# Interface changes in a minibinder against a bacterial DUF1905 domain-containing protein

Target sequence: MVFTFTAPLWLWNGKGAWHFVTLPQDESSIIRMAVPRRGWGSVRVKARVGEAVWSTSIFPDSKAGAYLLPVKAEIRNAEGLAVGEPVTVTLSLDL

Starting binder, 86 residues: SLEEAEKELEEDGEDMIDMYKELLEYEKEEGDPKKAMKAFLEFLSDMARNHFEEVAKETKSEKVKALIEKQRDKTLKRFAEILAAQ

Modelled complex:
Amino acid sequence: MVFTFTAPLWLWNGKGAWHFVTLPQDESSIIRMAVPRRGWGSVRVKARVGEAVWSTSIFPDSKAGAYLLPVKAEIRNAEGLAVGEPVTVTLSLDL
Amino acid sequence: SLEEAEKELEEDGEDMIDMYKELLEYEKEEGDPKKAMKAFLEFLSDMARNHFEEVAKETKSEKVKALIEKQRDKTLKRFAEILAAQ
Repeated sequence: MVFTFTAPLWLWNGKGAWHFVTLPQDESSIIRMAVPRRGWGSVRVKARVGEAVWSTSIFPDSKAGAYLLPVKAEIRNAEGLAVGEPVTVTLSLDL
Repeated sequence: SLEEAEKELEEDGEDMIDMYKELLEYEKEEGDPKKAMKAFLEFLSDMARNHFEEVAKETKSEKVKALIEKQRDKTLKRFAEILAAQ
């Protein structure tokens, strides 16, 4: 199962360095329906932005009704990503 | 049953704890990992509170609500313990 979408990179409002992309509602709903819920509902994915590929988990934000994708510093530096920038992401789910 | 509800709540907490541990590895790349982990504790704590609040809306049982609050508090305590062990 593979998704491609564009969403802005945002920084969580705190003093940490936690950067996220919020998956769009449609993609989030498809994943929620297709993937059996385990516990809280985190899902293992392979993510790609530009040339960078990494494995991570997406997790639900109950208030937004969507999944969050954490984007670590290695990826942001390699692809020159900035807060507020639209980021095109490809996610692969191996379920 | 009350036993089934407790088991499901424990699985919710375990998943959140596993996710916290995974994300801690991202912070090793940010220079000051303890400061970043403390800030992230606030974020994950809010996410955990929101989850258990939504689960509480799905029941009218006061006994199940008490189990939800117990698991919420246990999960938040575990987040703080993991941070302290870093």

The site combines a patch of target strands, including F20, T56, S57, F59 and P70, with loops carrying W12, W18 and W40. The target's R37, R44, K72 and R76 add positive charge. The binder meets this surface with helix 1, helix 2 and the loop between them.

All structures and binding effects described here are computed, and none has been measured. Each trial makes one change to the working design, which is the best design so far and is initially the starting binder.

## Trial 1: A39->E

Binder A39, on helix 2, only grazes target W12, K15 and G16. The predicted consequence of A39->E is essentially preserved binding. The glutamate brushes target W12, G16, A17 and W18 without making a firm interaction, which may be why the extra length and charge bring no benefit in this design. The working design keeps A39.

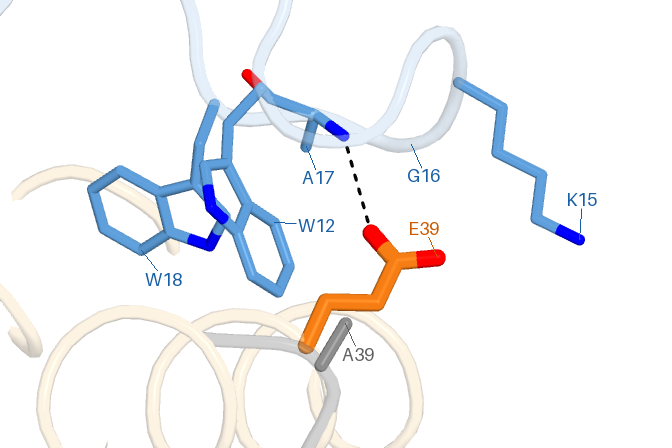
A39->E beside target W12, G16 and W18, with the old side chain in gray, the new one in orange and target residues in blue. These views use one predicted model apiece and draw its polar contacts as dashes; the discussion ignores those that don't recur across predictions.

## Trial 2: F40->V

Binder F40, also on helix 2, rests against target W18. F40->V is expected to leave the binder holding the target about as tightly as before. Valine still reaches W18, so this contact apparently does not require an aromatic ring on the binder side. The change is not carried forward.

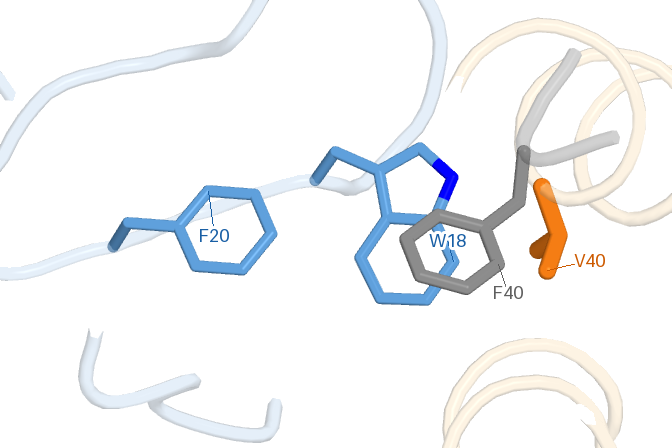
F40->V, shown with target W18 and F20.

## Trial 3: D15->W

On helix 1, binder D15 lies against target G39 and W40. It hydrogen bonds to the backbone of target W40, G41 and S42, and to the S42 side chain. According to the structural model, D15->W greatly decreases binding. The variant cannot be placed reliably on the target, so its contacts are unknown. A small carboxylate can gather several hydrogen bond donors from a loop, and a bulky indole probably neither fits there nor replaces those bonds. D15 stays.

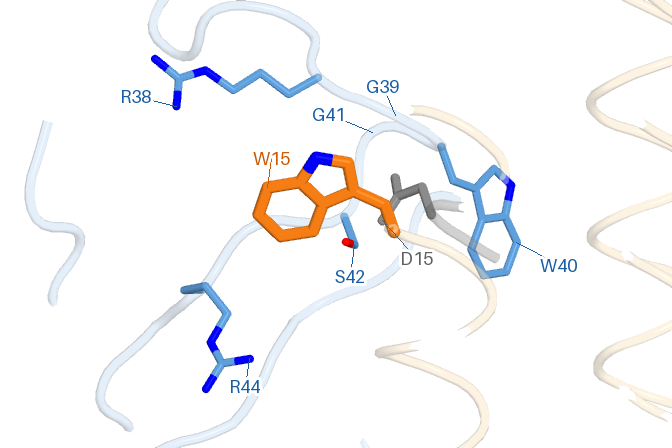
D15->W at the target loop containing G39, W40, G41 and S42.

## Trial 4: E29->K

Binder E29, at the end of helix 1, sits close to another negative charge, target E74. What E29->K does to predicted binding is weaken it. No dependable model of this complex emerges. Reversing the charge might seem a way to turn repulsion into attraction, and there are no contacts to explain why it fares worse. The working design keeps E29.

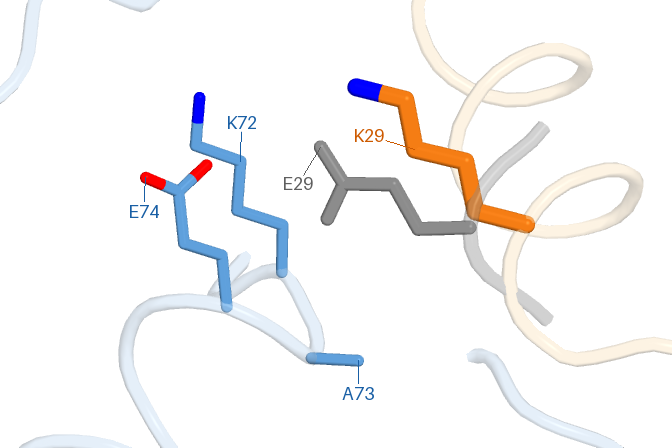
E29->K near target K72, A73 and E74.

## Trial 5: D12->E

Binder D12, on helix 1, forms a salt bridge with target R37 and touches target G39. With D12->E in place, modelled binding is about the same as for the working design. Glutamate keeps both interactions and also reaches target W40. Arginine's long, flexible side chain can probably pair with either acid. D12 is retained.

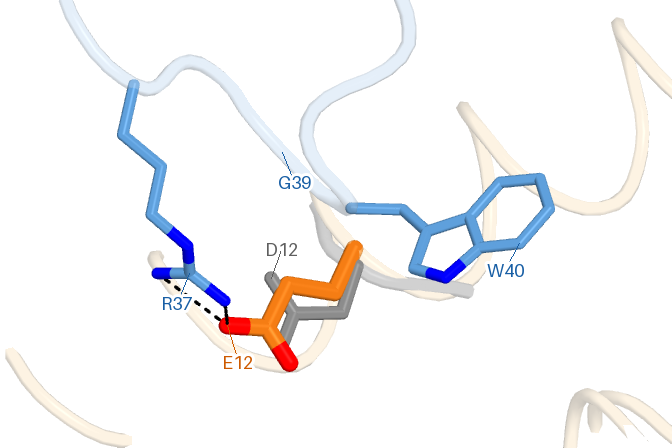
D12->E with target R37, G39 and W40.

## Trial 6: F43->A

Binder F43 projects from helix 2 into the aromatic cluster of target W12, F20 and F59. The computed consequence of F43->A is roughly unchanged binding. Alanine touches only W12, and other contacts shift: binder M47 trades target D61 for W12, binder E22 gains a hydrogen bond to target T56, and binder L23 loses target W18. This rearrangement may offset the missing ring, though the contacts do not settle the question. F43 remains.

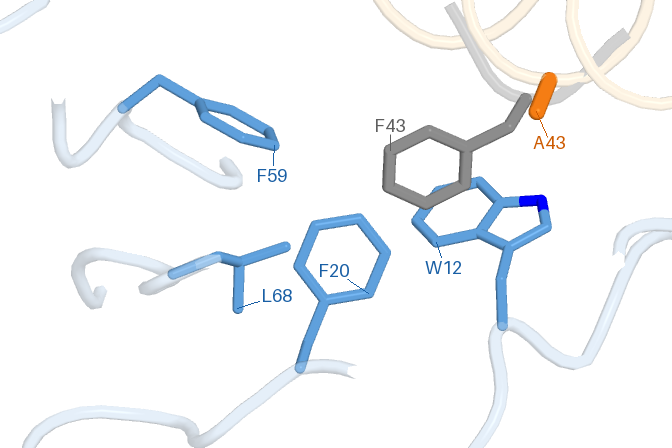
F43->A among target W12, F20, F59 and L68.

## Trial 7: F40->L

This change puts leucine in place of the binder phenylalanine that leans on target W18. F40->L is predicted to leave the binder gripping the target far more tightly. Leucine keeps the W18 contact, and binder E22 gains a hydrogen bond to target T56. That bond also appears in trial 6 without a net benefit, so shape is the likelier cause: leucine may fit the indole better than either the larger, rigid phenylalanine or the shorter valine. L40 enters the working design.

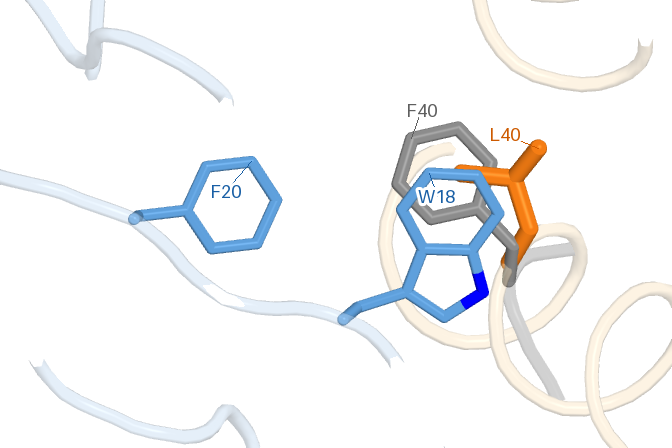
F40->L next to target W18 and F20.

## Trial 8: L40->Q

Binder L40 now supplies a nonpolar contact with target W18. In the structural model, L40->Q decreases binding. Glutamine still meets W18, and new contacts appear, including a salt bridge from binder E27 to target R76. However, binder E22 loses its hydrogen bonds to target S57, and binder Y26 comes away from W18. Although similar to leucine in size, the polar glutamine is probably more costly to bury against the ring. L40 stays.

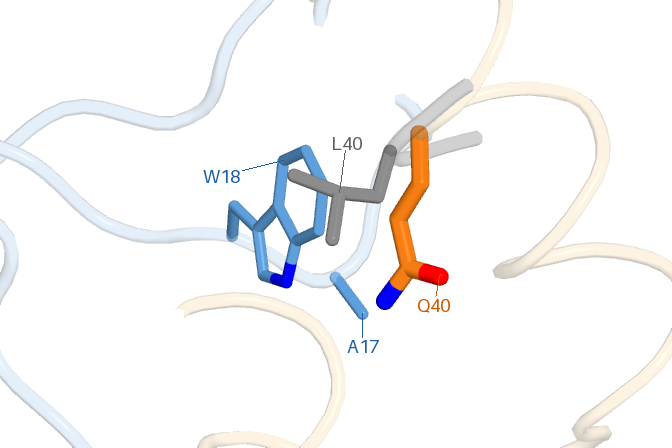
L40->Q beside target A17 and W18.

## Trial 9: Y26->D

Binder Y26, on helix 1, lies against target W18, P70 and K72 and hydrogen bonds to target T56. The predicted effect of Y26->D on binding is to weaken it. Aspartate retains only the K72 contact. Binder E22, L23 and E30 also lose interactions with target T56, F59 and A73, respectively. Tyrosine combines a broad ring with a hydroxyl at its tip, and a short acid apparently cannot substitute, even beside a lysine. Y26 is kept.

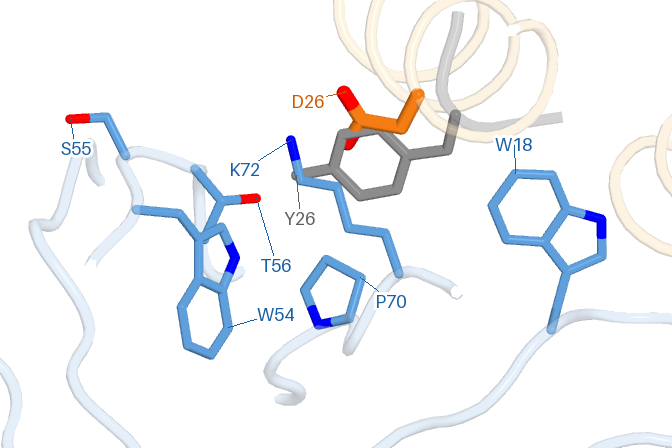
Y26->D with target W18, T56, P70 and K72.

## Trial 10: E22->L

From helix 1, binder E22 makes a salt bridge with target R44 and hydrogen bonds to target T56 and S57, including the S57 backbone. With E22->L in place, computed binding is weaker than for the working design. Leucine merely skims target T56, S57 and P70, and binder E30 loses its hydrogen bond to the backbone of target A73. The likely cost is that this polar stretch of strand is left without a partner. E22 remains.

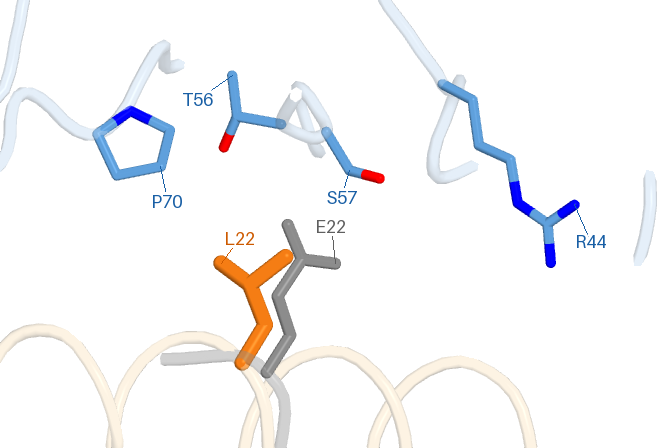
E22->L facing target R44, T56, S57 and P70.

## Trial 11: M19->V

Binder M19, on helix 1, contacts target W40, S57 and F59. The modelled consequence of M19->V is strengthened binding. Valine keeps both aromatic partners and gives up S57, while binder E30 loses its hydrogen bond to the backbone of target A73. No added contact accounts for the gain. A compact side chain may fit more easily here, and it has less flexibility to lose on binding than methionine. V19 joins L40 in the working design.

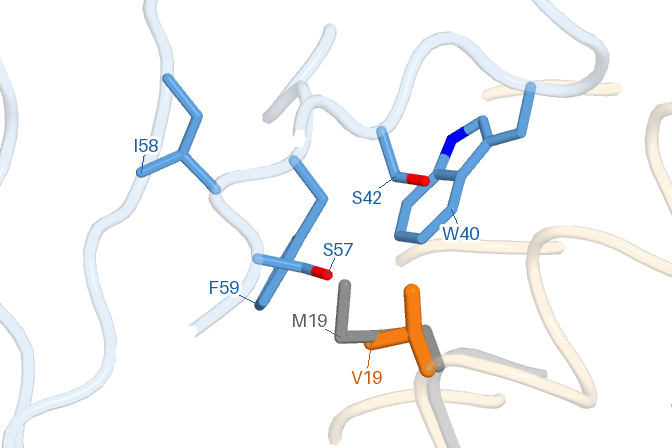
M19->V among target W40, S57 and F59.

## Trial 12: L40->F

Binder L40, in contact with target W18, returns to phenylalanine, this time with V19 present. L40->F is expected to leave the binder holding the target far less tightly. The ring still touches W18, but among other shifts, binder E42 loses target W12 and binder F43 loses target L68. The result mirrors trial 7 and suggests that leucine is the better fit whether binder position 19 is methionine or valine. L40 is retained.

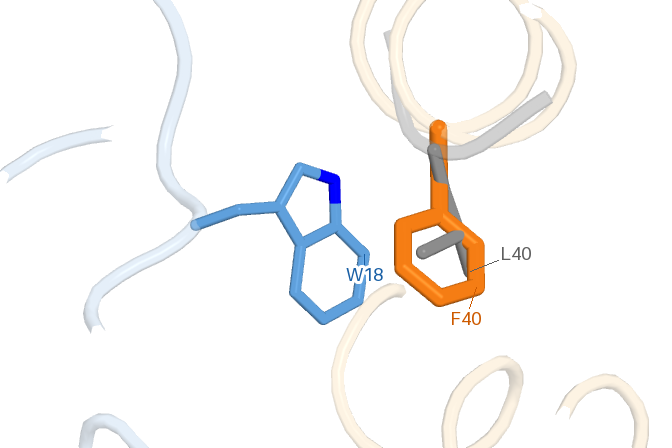
L40->F against target W18.

## Trial 13: F43->Y

In the working design, binder F43 nestles among target W12, F20, F59 and L68. According to the structural model, F43->Y sharply decreases binding. Tyrosine keeps W12, F20 and L68 but loses F59, while binder M47 picks up L68. The hydroxyl may be hard to accommodate in this nonpolar cluster. Since alanine is tolerated in the starting design, added bulk or polarity seems a better explanation than the lost contact alone. F43 stays.

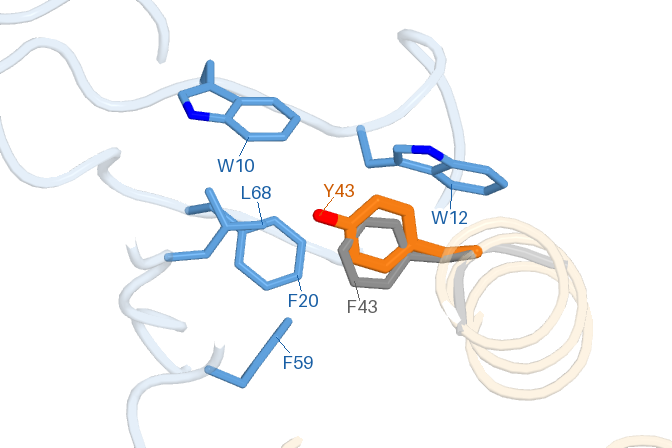
F43->Y with target W12, F20, F59 and L68.

## Trial 14: L23->I

Binder L23, on helix 1, sits against target W18, F59 and P70. What L23->I does to computed binding is weaken it. Isoleucine touches the same residues, and some contacts are even added elsewhere, so the contacts do not explain the loss. Branching next to the backbone may suit the helix, or the space between these target residues, less well. The working design keeps L23.

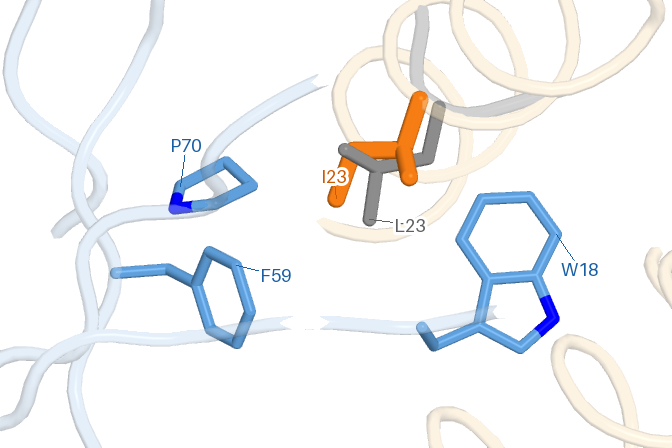
L23->I among target W18, F59 and P70.

## Trial 15: E30->D

Binder E30, in the loop after helix 1, touches target A73 and forms a salt bridge with target R76. With E30->D in place, predicted binding is about level with the working design. The shorter aspartate makes no lasting contact with the target. The salt bridge therefore seems to contribute little in this design, perhaps because water competes for both charges. E30 remains.

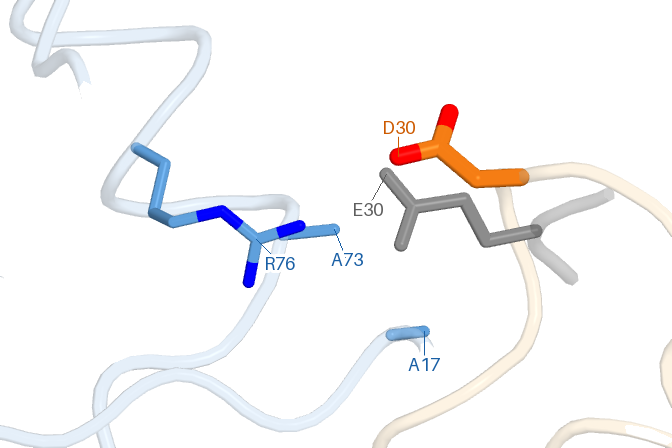
E30->D near target A17, A73 and R76.

## Trial 16: A39->E

The change from trial 1 is now made with V19 and L40 present. Here binder A39 lightly brushes target W12, G16 and W18. The predicted consequence of A39->E is stronger binding. The glutamate hydrogen bonds to the backbone of target A17, and binder E27 gains a hydrogen bond to the backbone of target A73. The intervening changes may seat helix 2 so that E39 can make a bond it lacks in trial 1, although their separate roles are untested. E39 is carried forward.

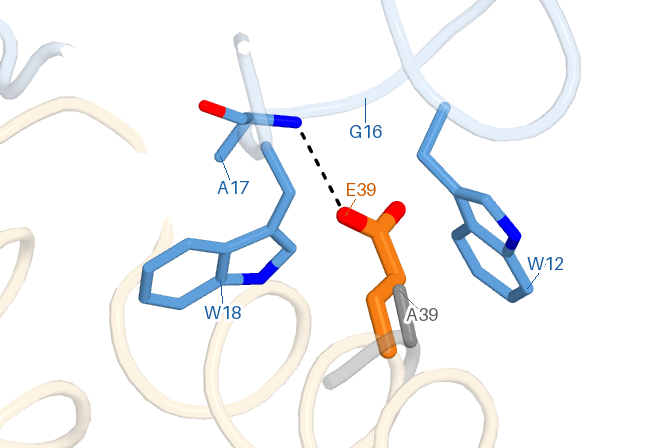
A39->E beside target W12, G16, A17 and W18.

## Trial 17: E27->A

Binder E27, on helix 1, contacts target A17 and W18, hydrogen bonds to the backbone of target A73 and forms a salt bridge with target R76. E27->A is expected to leave the binder holding the target more tightly. Alanine keeps only W18, while binder E30 leaves A73 and takes over the A17 contact and the R76 salt bridge. The binder may thus keep a partner for R76 without crowding acids together or burying a charge beside W18. A27 enters the working design.

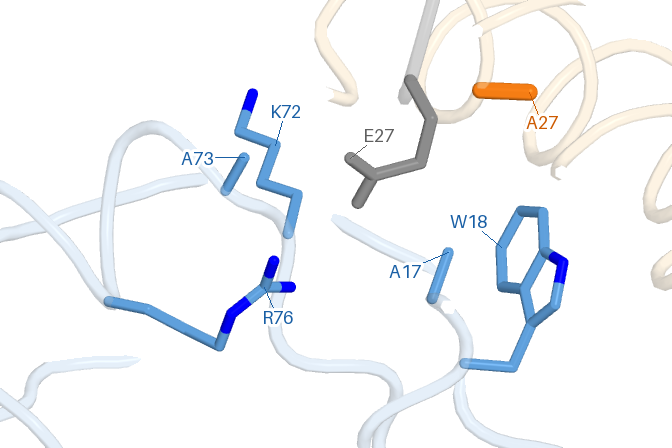
E27->A with target A17, W18, A73 and R76.

## The resulting design

The best design overall carries M19->V/E27->A/A39->E/F40->L. It is predicted to bind far more strongly than the starting binder, and its interface is modelled with confidence.

Final sequence: SLEEAEKELEEDGEDMIDVYKELLEYAKEEGDPKKAMKELLEFLSDMARNHFEEVAKETKSEKVKALIEKQRDKTLKRFAEILAAQ

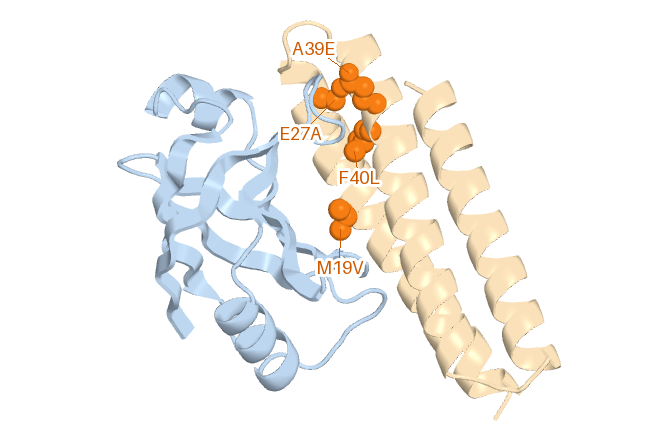
The whole final complex, with the target in pale blue, the binder in pale orange and the side chains that differ from the start as orange spheres.

## What this target wants from a binder

The predictions favor a closely fitted nonpolar center against target W18, W40 and F59. On the binder, that means valine at 19, leucine at 23 and 40, alanine at 27, and a tyrosine at 26 that also hydrogen bonds to target T56. Phenylalanine suits position 43, although alanine does as well in the starting design.

Around that center, they favor binder acids with specific partners: D15 for the target loop from W40 to S42, E22 for target R44, T56 and S57, and, with V19 and L40 present, E39 for the backbone of target A17. Binder positions 12 and 30 accept either acid where tested, though position 30 is untested alongside A27.

Predicted binding suffers with tryptophan at binder position 15, leucine at 22, isoleucine at 23, aspartate at 26, lysine at 29 or tyrosine at 43. At 40, phenylalanine, valine and glutamine all reach target W18 yet fall short of leucine, so a side chain's fit appears to matter more than simply making the contact.